# Editing a nanobody against a PadR family regulator

The target is a PadR family transcriptional regulator from Bacillota.

Target sequence: MYKLYILLLELMNMKNKTSISLNEPSFYILLALSKESMSGYELTRNILNITKGRLEVRTGTMYPTLKKLVDLNLIEQVDESSQERNKKTYQLTEEGKKALQDEVDMLKEKLEEVKLIMNET

Starting nanobody, numbered sequentially rather than by an antibody scheme: DVQLQESGGGLVQAGGSLRLSCAASGSISSFFYTGWWRQAPGKEREFVARINSGGNTRLADSVKGRFTISIDSAENTLALQMNRLKPEDTAVYYCFADGIDDYWGQGTQVTVSS

Here is the predicted structure of the unmutated complex.
Amino acid sequence: MYKLYILLLELMNMKNKTSISLNEPSFYILLALSKESMSGYELTRNILNITKGRLEVRTGTMYPTLKKLVDLNLIEQVDESSQERNKKTYQLTEEGKKALQDEVDMLKEKLEEVKLIMNET
Amino acid sequence: DVQLQESGGGLVQAGGSLRLSCAASGSISSFFYTGWWRQAPGKEREFVARINSGGNTRLADSVKGRFTISIDSAENTLALQMNRLKPEDTAVYYCFADGIDDYWGQGTQVTVSS
Repeated sequence: MYKLYILLLELMNMKNKTSISLNEPSFYILLALSKESMSGYELTRNILNITKGRLEVRTGTMYPTLKKLVDLNLIEQVDESSQERNKKTYQLTEEGKKALQDEVDMLKEKLEEVKLIMNET
Repeated sequence: DVQLQESGGGLVQAGGSLRLSCAASGSISSFFYTGWWRQAPGKEREFVARINSGGNTRLADSVKGRFTISIDSAENTLALQMNRLKPEDTAVYYCFADGIDDYWGQGTQVTVSS
């Protein structure tokens, strides 16, 4: 009874957490924006720095990814008053902050599972 | 090249309603936002409303509760329902599409008489 109840609670929690899945460029866009609003150009540079050269999200991937994140209401453009189109900046919405936090929590859970199975400290 | 064509402007008494429409030659869902700006005589152009293809909207404080923005995906049109119009709503209203490049319509006049 008790172990089945715990298993059911875990299944319900996993089901709720998988409603939004972030690919790698999307994750790092949300992560970078958690610090401050940025343009697409600034995001490319910041993600490259954060990942120490591993991930370069160029224009051909950056803007479609930003478009998807806007459509999902995870990010938004800051104020329409900008005079230059290339200076449009993005910020996290409240949904974006939650999506990022949910992904971070999942990563923490995975790290704990790795430690248990592989005997890491 | 995207073309935007407004319609629905005109003269209306204060307290009345108008519905503006904007037809786009390209898919509205391909833009980050579509929306409306307006410009009254002697004033700078000001933001009115925007919507993304996911249905999330933002309206200027001056029109919240009175204006509603929507997309008709089947007809590929953007609409602005304007209720309880005031004389200060008198302006040229511009349809706007925000993608990598910005696109603007030619504008439609809305005049609200007191």

All structures and binding effects here are computed predictions, not laboratory measurements.

## The CDR2 and CDR3 contacts

What is the predicted binding outcome of threonine in place of the nanobody's Arg50?

Result: A large reduction, with no reliable bound pose. In CDR2, Arg50 hydrogen-bonds to the backbone of the target's Gln77 and lies against its Glu80. Threonine probably lacks the reach and positive charge this acidic neighbourhood suits. The starting design remains the parent sequence.

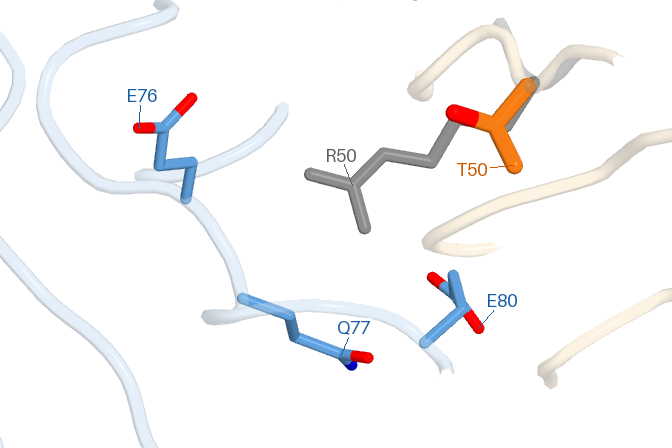
Threonine in place of Arg50, overlaid on the parent pose near target Glu76, Gln77 and Glu80, with the old side chain gray, the new one orange and target residues blue. These views use one predicted model apiece and draw its polar contacts as dashes; the text counts only contacts that most of the models share.

Would tryptophan in place of Tyr33, lysine in place of Arg58 and asparagine in place of Asp102 together disrupt binding?

Result: Yes, predicted binding is severely disrupted, and the candidate cannot be placed with confidence. In the parent sequence, Tyr33 of CDR1 rests on target Val70 and Gln77 and hydrogen-bonds to the latter's backbone. Arg58 of CDR2 only grazes target Gln77, while Asp102 of CDR3 forms a salt bridge with target Lys88. No single edit can be blamed.

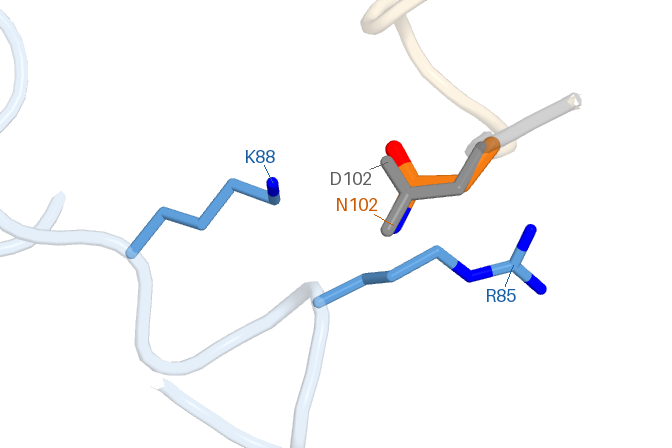
Asparagine in place of Asp102, overlaid on the parent pose near target Arg85 and Lys88.

Judge the candidate with isoleucine in place of Asp98: does binding drop?

Result: Yes, it is predicted to drop steeply, and no dependable pose emerges. Asp98 of CDR3 hydrogen-bonds to target Gln77 and pairs with the positive charge of target Lys88. A hydrocarbon side chain can do neither, which likely explains the loss.

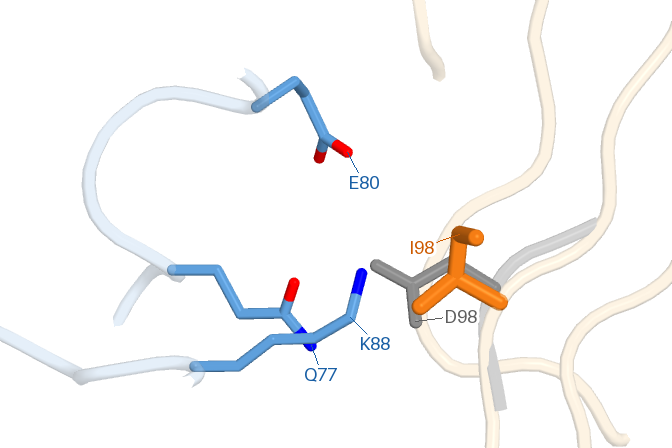
Isoleucine in place of Asp98, overlaid on the parent pose near target Gln77, Glu80 and Lys88.

Characterise the effect of histidine in place of Arg50.

Result: Strongly unfavourable: predicted binding suffers and the pose is uncertain. Histidine can donate a hydrogen bond, but it is shorter than arginine and mostly uncharged. Together with threonine, it suggests that reaching target Gln77 and Glu80 takes more than polarity.

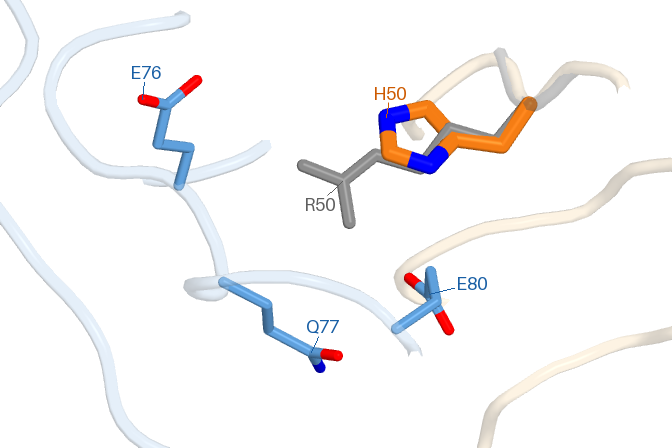
Histidine in place of Arg50, overlaid on the parent pose near target Glu76, Gln77 and Glu80.

What is the binding outcome of tyrosine in place of Asn56?

Result: A predicted improvement. Both side chains at this CDR2 position lie against Asn73 in a target loop, but the ring plausibly offers a broader surface. Elsewhere, Arg50 gains a salt bridge with target Glu76, Asn52 settles against target Val70, and the Gly99 backbone hydrogen-bonds to target Lys88, although Asp98 loses its bond to target Gln77. This candidate becomes the parent sequence.

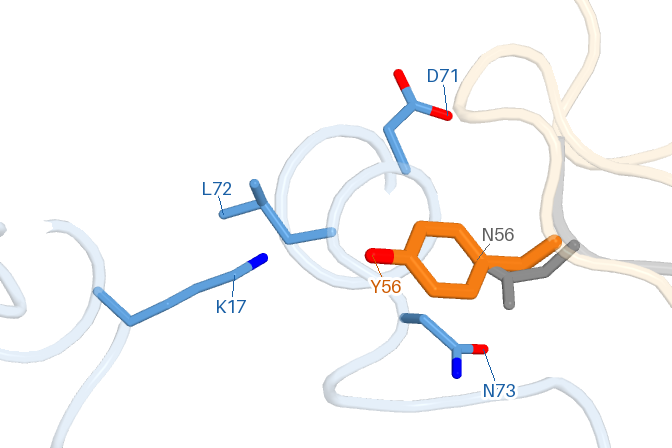
Tyrosine in place of Asn56, with target Asp71, Leu72 and Asn73.

Would glycine in place of Ser53, phenylalanine in place of Ile100 and glutamate in place of Asp101 disrupt binding?

Result: No, together they enhance predicted binding, and all three are carried forward. Ser53 of CDR2 hydrogen-bonds to target Asp71, and glycine does so through its backbone. In CDR3, position 100 only brushes target Lys88 and position 101 has no lasting contact, before or after. These contacts do not explain the gain.

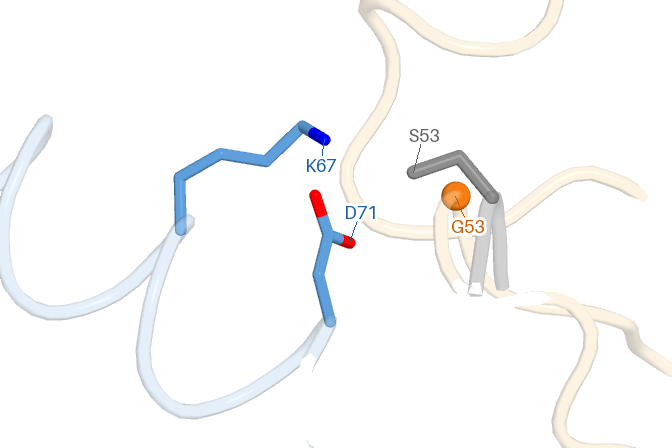
Glycine in place of Ser53, with target Lys67 and Asp71.

Judge the candidate with arginine in place of Ser30, histidine in place of Asn52 and leucine in place of Gly99: does binding drop?

Result: Yes, the predicted drop is large, leaving no trustworthy pose. In the parent sequence, Ser30 of CDR1 skims target Lys67, Asn52 nestles against target Val70 and hydrogen-bonds to its backbone, and the Gly99 backbone bonds to target Lys88. Every replacement is bulkier, so crowding is possible, but their effects cannot be separated.

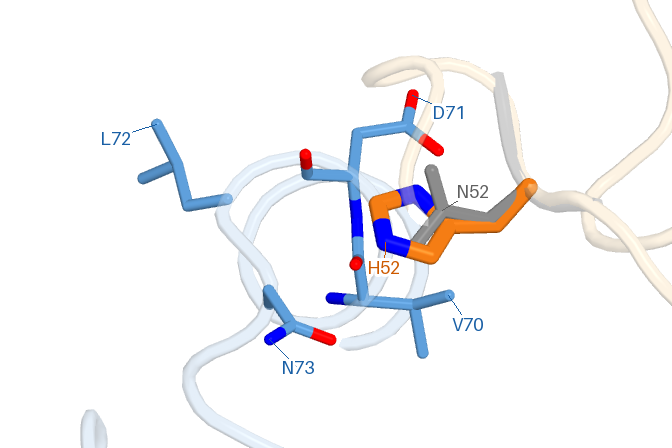
Histidine in place of Asn52, overlaid on the parent pose near target Val70, Asp71, Leu72 and Asn73.

## Along CDR3

Characterise the effect of lysine in place of Gly99.

Result: Neutral: predicted binding is essentially unaltered. The backbone hydrogen bond to target Lys88 fades to a glancing contact, so that bond appears dispensable, and the position can hold a long side chain. The parent sequence keeps glycine.

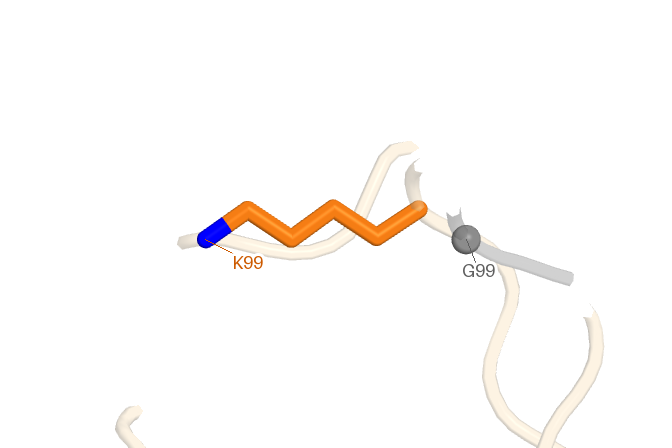
Lysine in place of Gly99, with no target residue close enough to be drawn.

What is the binding outcome of histidine in place of Asp98?

Result: A predicted reduction. Aspartate here forms salt bridges with target Arg85 and Lys88. Histidine still lies against that lysine and adds packing and a hydrogen bond with target Gln77, but these apparently cannot replace the charge pairing.

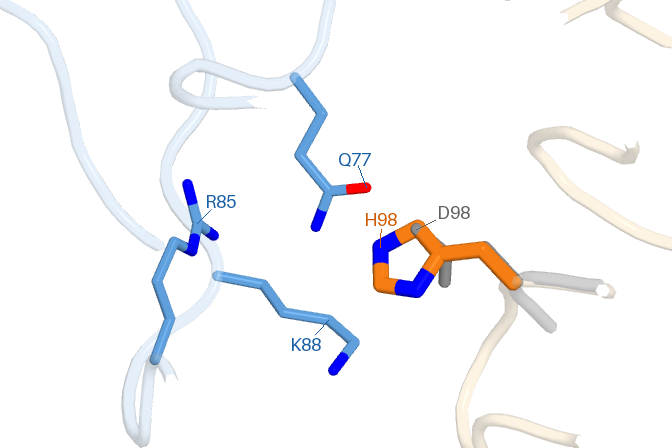
Histidine in place of Asp98, with target Gln77, Arg85 and Lys88.

Would valine in place of Asp102 disrupt binding?

Result: No, predicted binding looks undisturbed. Salt bridges with target Arg85 and Lys88 give way to packing on target Gln83, which the nanobody's Phe96 and Asp98 now also contact. These gains may offset the lost charge. With no clear advantage, the edit is not kept.

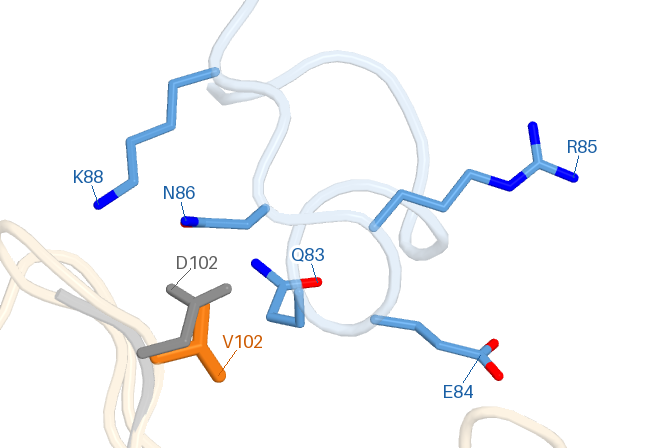
Valine in place of Asp102, with target Gln83, Arg85 and Lys88.

## The target helix from Tyr63 to Leu72

Judge the candidate with aspartate in place of Ser29, serine in place of Gly53 and asparagine in place of Tyr56: does binding drop?

Result: Yes, it drops in the prediction. Position 29 in CDR1 keeps its backbone bond to target Lys67, and serine still bonds to target Asp71. However, asparagine scarcely reaches target Asn73, and Asn52 stops packing on target Val70. New contacts from the nanobody's Glu44 and Phe96 evidently do not compensate. This fits the earlier benefit of Tyr56, without isolating it.

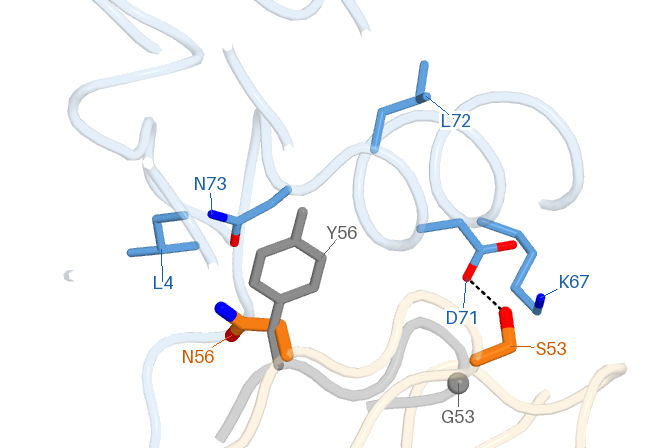
Asparagine in place of Tyr56 and serine in place of Gly53, with target Lys67, Asp71 and Asn73.

Characterise the effect of leucine in place of Phe32.

Result: Favourable: predicted binding improves, giving a new parent sequence. Phe32 of CDR1 sits against target Leu66, Lys67, Val70 and Tyr90, and leucine retains all but Leu66. The neighbouring Phe31 gains a backbone hydrogen bond to target Lys67, while Gly99 loses its bond to target Lys88. The smaller hydrophobic side chain may let CDR1 sit more snugly against the helix.

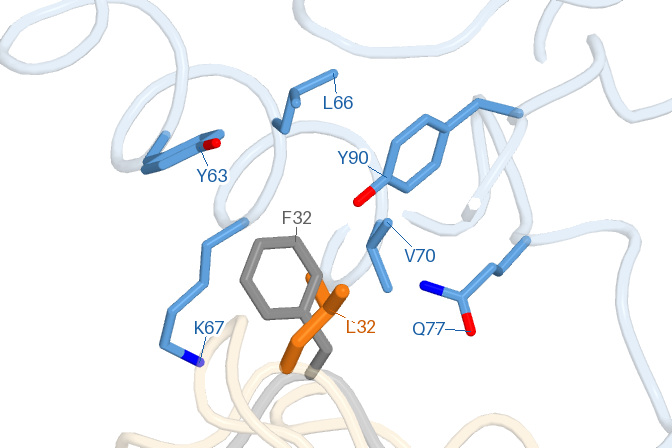
Leucine in place of Phe32, with target Leu66, Lys67, Val70 and Tyr90.

What is the binding outcome of leucine in place of Phe31, phenylalanine in place of Gly53 and tryptophan in place of Phe100?

Result: A large predicted reduction. Position 31 keeps its backbone bond to target Lys67, and position 100 still rests on target Tyr63. Phe53, though, loses glycine's bond to target Asp71, and the framework's Trp37 and Phe47 lose their packing on target Glu80. CDR1 gains contacts with target Tyr63, suggesting a shifted fit. Bulk at position 53 is a plausible but unproven cause.

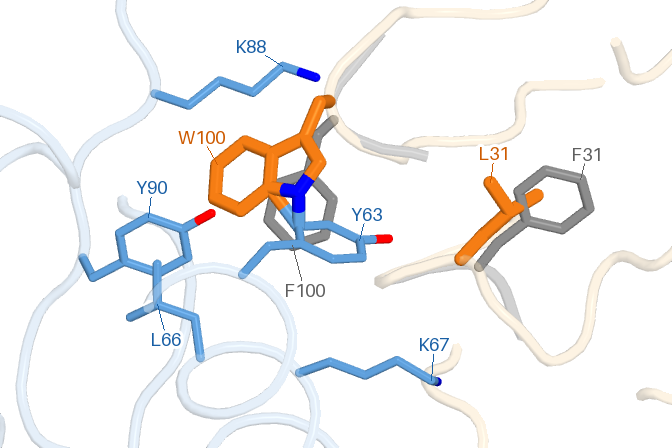
Tryptophan in place of Phe100 and leucine in place of Phe31, with target Tyr63, Lys67 and Lys88.

## Around the target's Gln77 and Lys88

Would serine in place of Asp98 disrupt binding?

Result: Yes, binding is predicted to weaken. Aspartate bonds to target Gln77 and pairs with target Arg85 and Lys88, whereas short, neutral serine makes only faint contact. Asp102 also loses its salt bridge with target Arg85, so the effect seems to spread along CDR3.

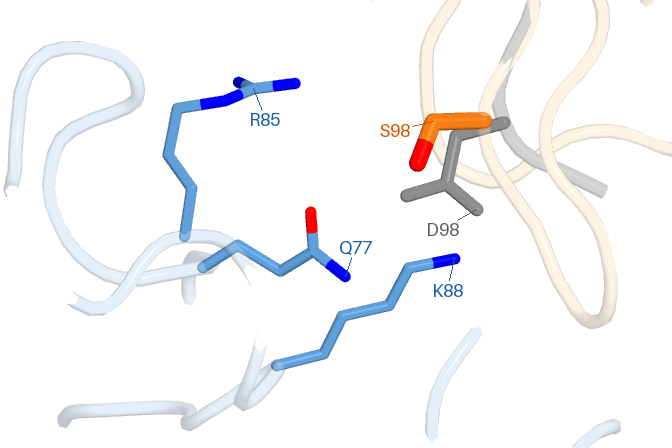
Serine in place of Asp98, with target Gln77, Arg85 and Lys88.

Judge the candidate with glutamate in place of Asp98: does binding drop?

Result: Yes, modelled binding drops. Glutamate preserves the hydrogen bond to target Gln77 and the salt bridge with target Lys88, but misses target Arg85. Charge alone seems insufficient: aspartate's shorter chain probably positions it between the basic residues.

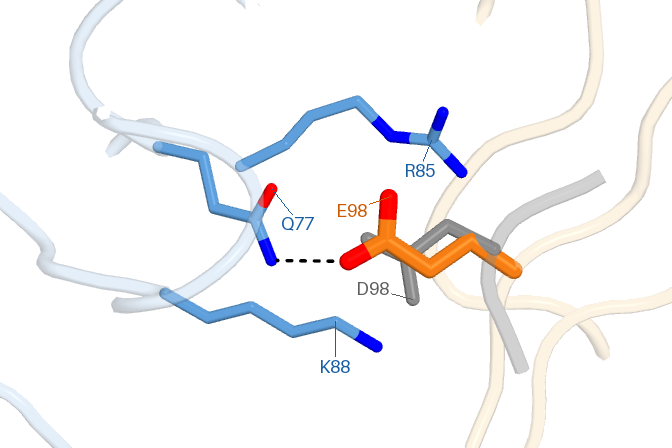
Glutamate in place of Asp98, with target Gln77, Arg85 and Lys88.

## CDR1 and CDR3 side chains

Characterise the effect of tyrosine in place of Ser29.

Result: Neutral: expected binding is about the same, and serine stays. Position 29 bonds to target Lys67 through its backbone with serine, aspartate or tyrosine, so its side chain probably matters little.

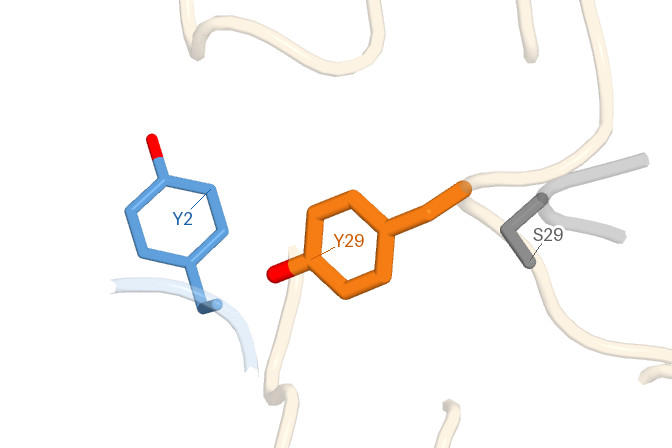
Tyrosine in place of Ser29, with target Tyr2.

What is the binding outcome of glutamate in place of Tyr33?

Result: A large predicted reduction. Tyrosine covers target Val70 and Gln77 and bonds to the latter's backbone, while glutamate hardly meets either. Phe31 also loses its bond to target Lys67, though Leu32 gains packing on the helix. A flexible acid is likely a poor substitute for a ring against hydrophobic valine.

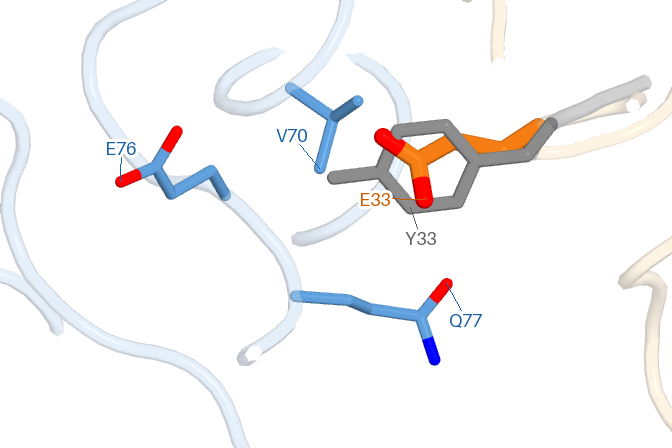
Glutamate in place of Tyr33, with target Val70, Glu76 and Gln77.

Would tryptophan in place of Asp102 disrupt binding?

Result: Yes, predicted binding is badly disrupted. Like valine, tryptophan trades the salt bridges with target Arg85 and Lys88 for packing on target Gln83. This time, Asp98 also loses its bonds to target Gln77 and Arg85, and Trp37 slips off that arginine. Since valine is tolerated in an earlier parent sequence, bulk is a likelier cause than lost charge alone.

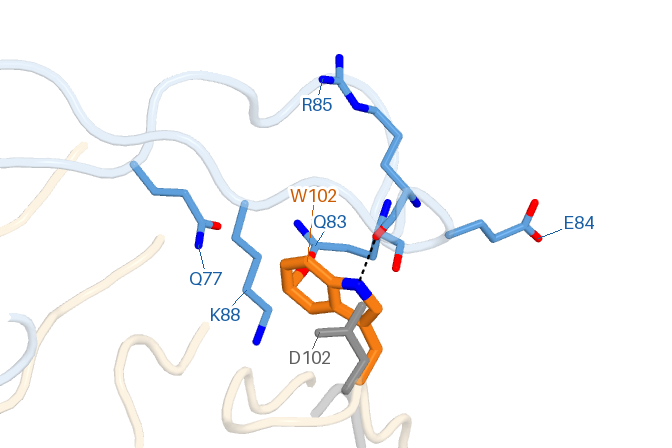
Tryptophan in place of Asp102, with target Gln83, Arg85 and Lys88.

## What the predictions favor

The best design carries Leu32, Gly53, Tyr56, Phe100 and Glu101. It is predicted to bind far better than the starting nanobody, with a confidently modelled interface.

Its sequence: DVQLQESGGGLVQAGGSLRLSCAASGSISSFLYTGWWRQAPGKEREFVARINGGGYTRLADSVKGRFTISIDSAENTLALQMNRLKPEDTAVYYCFADGFEDYWGQGTQVTVSS

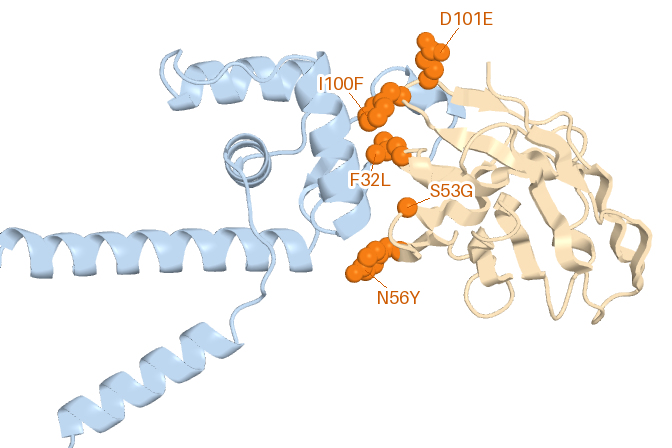
The whole final complex, with the target pale blue, the nanobody pale orange and side chains that differ from the start as orange spheres.

Along the target's helix, the predictions favor a compact hydrophobic leucine at nanobody position 32, Tyr33 bridging target Val70 and Gln77, and Tyr56 against target Asn73. Asn52, Gly53 and Phe100 also meet the helix, though none is tested alone. Position 29 contributes backbone and, like position 99, appears tolerant.

Around the target's Gln77, they favor complementary charges. The nanobody's long, basic Arg50 and Arg58 lie by target Glu76 and Glu80, with framework Trp37 and Phe47 packing on that Glu80. Asp98 faces target Arg85 and Lys88 and outperforms every replacement tried, while position 102 accepts aspartate or small valine.

The predictions argue against shortening Arg50, neutralising or lengthening Asp98, exchanging the ring of Tyr33 for an acid, or putting a bulky side chain at position 102.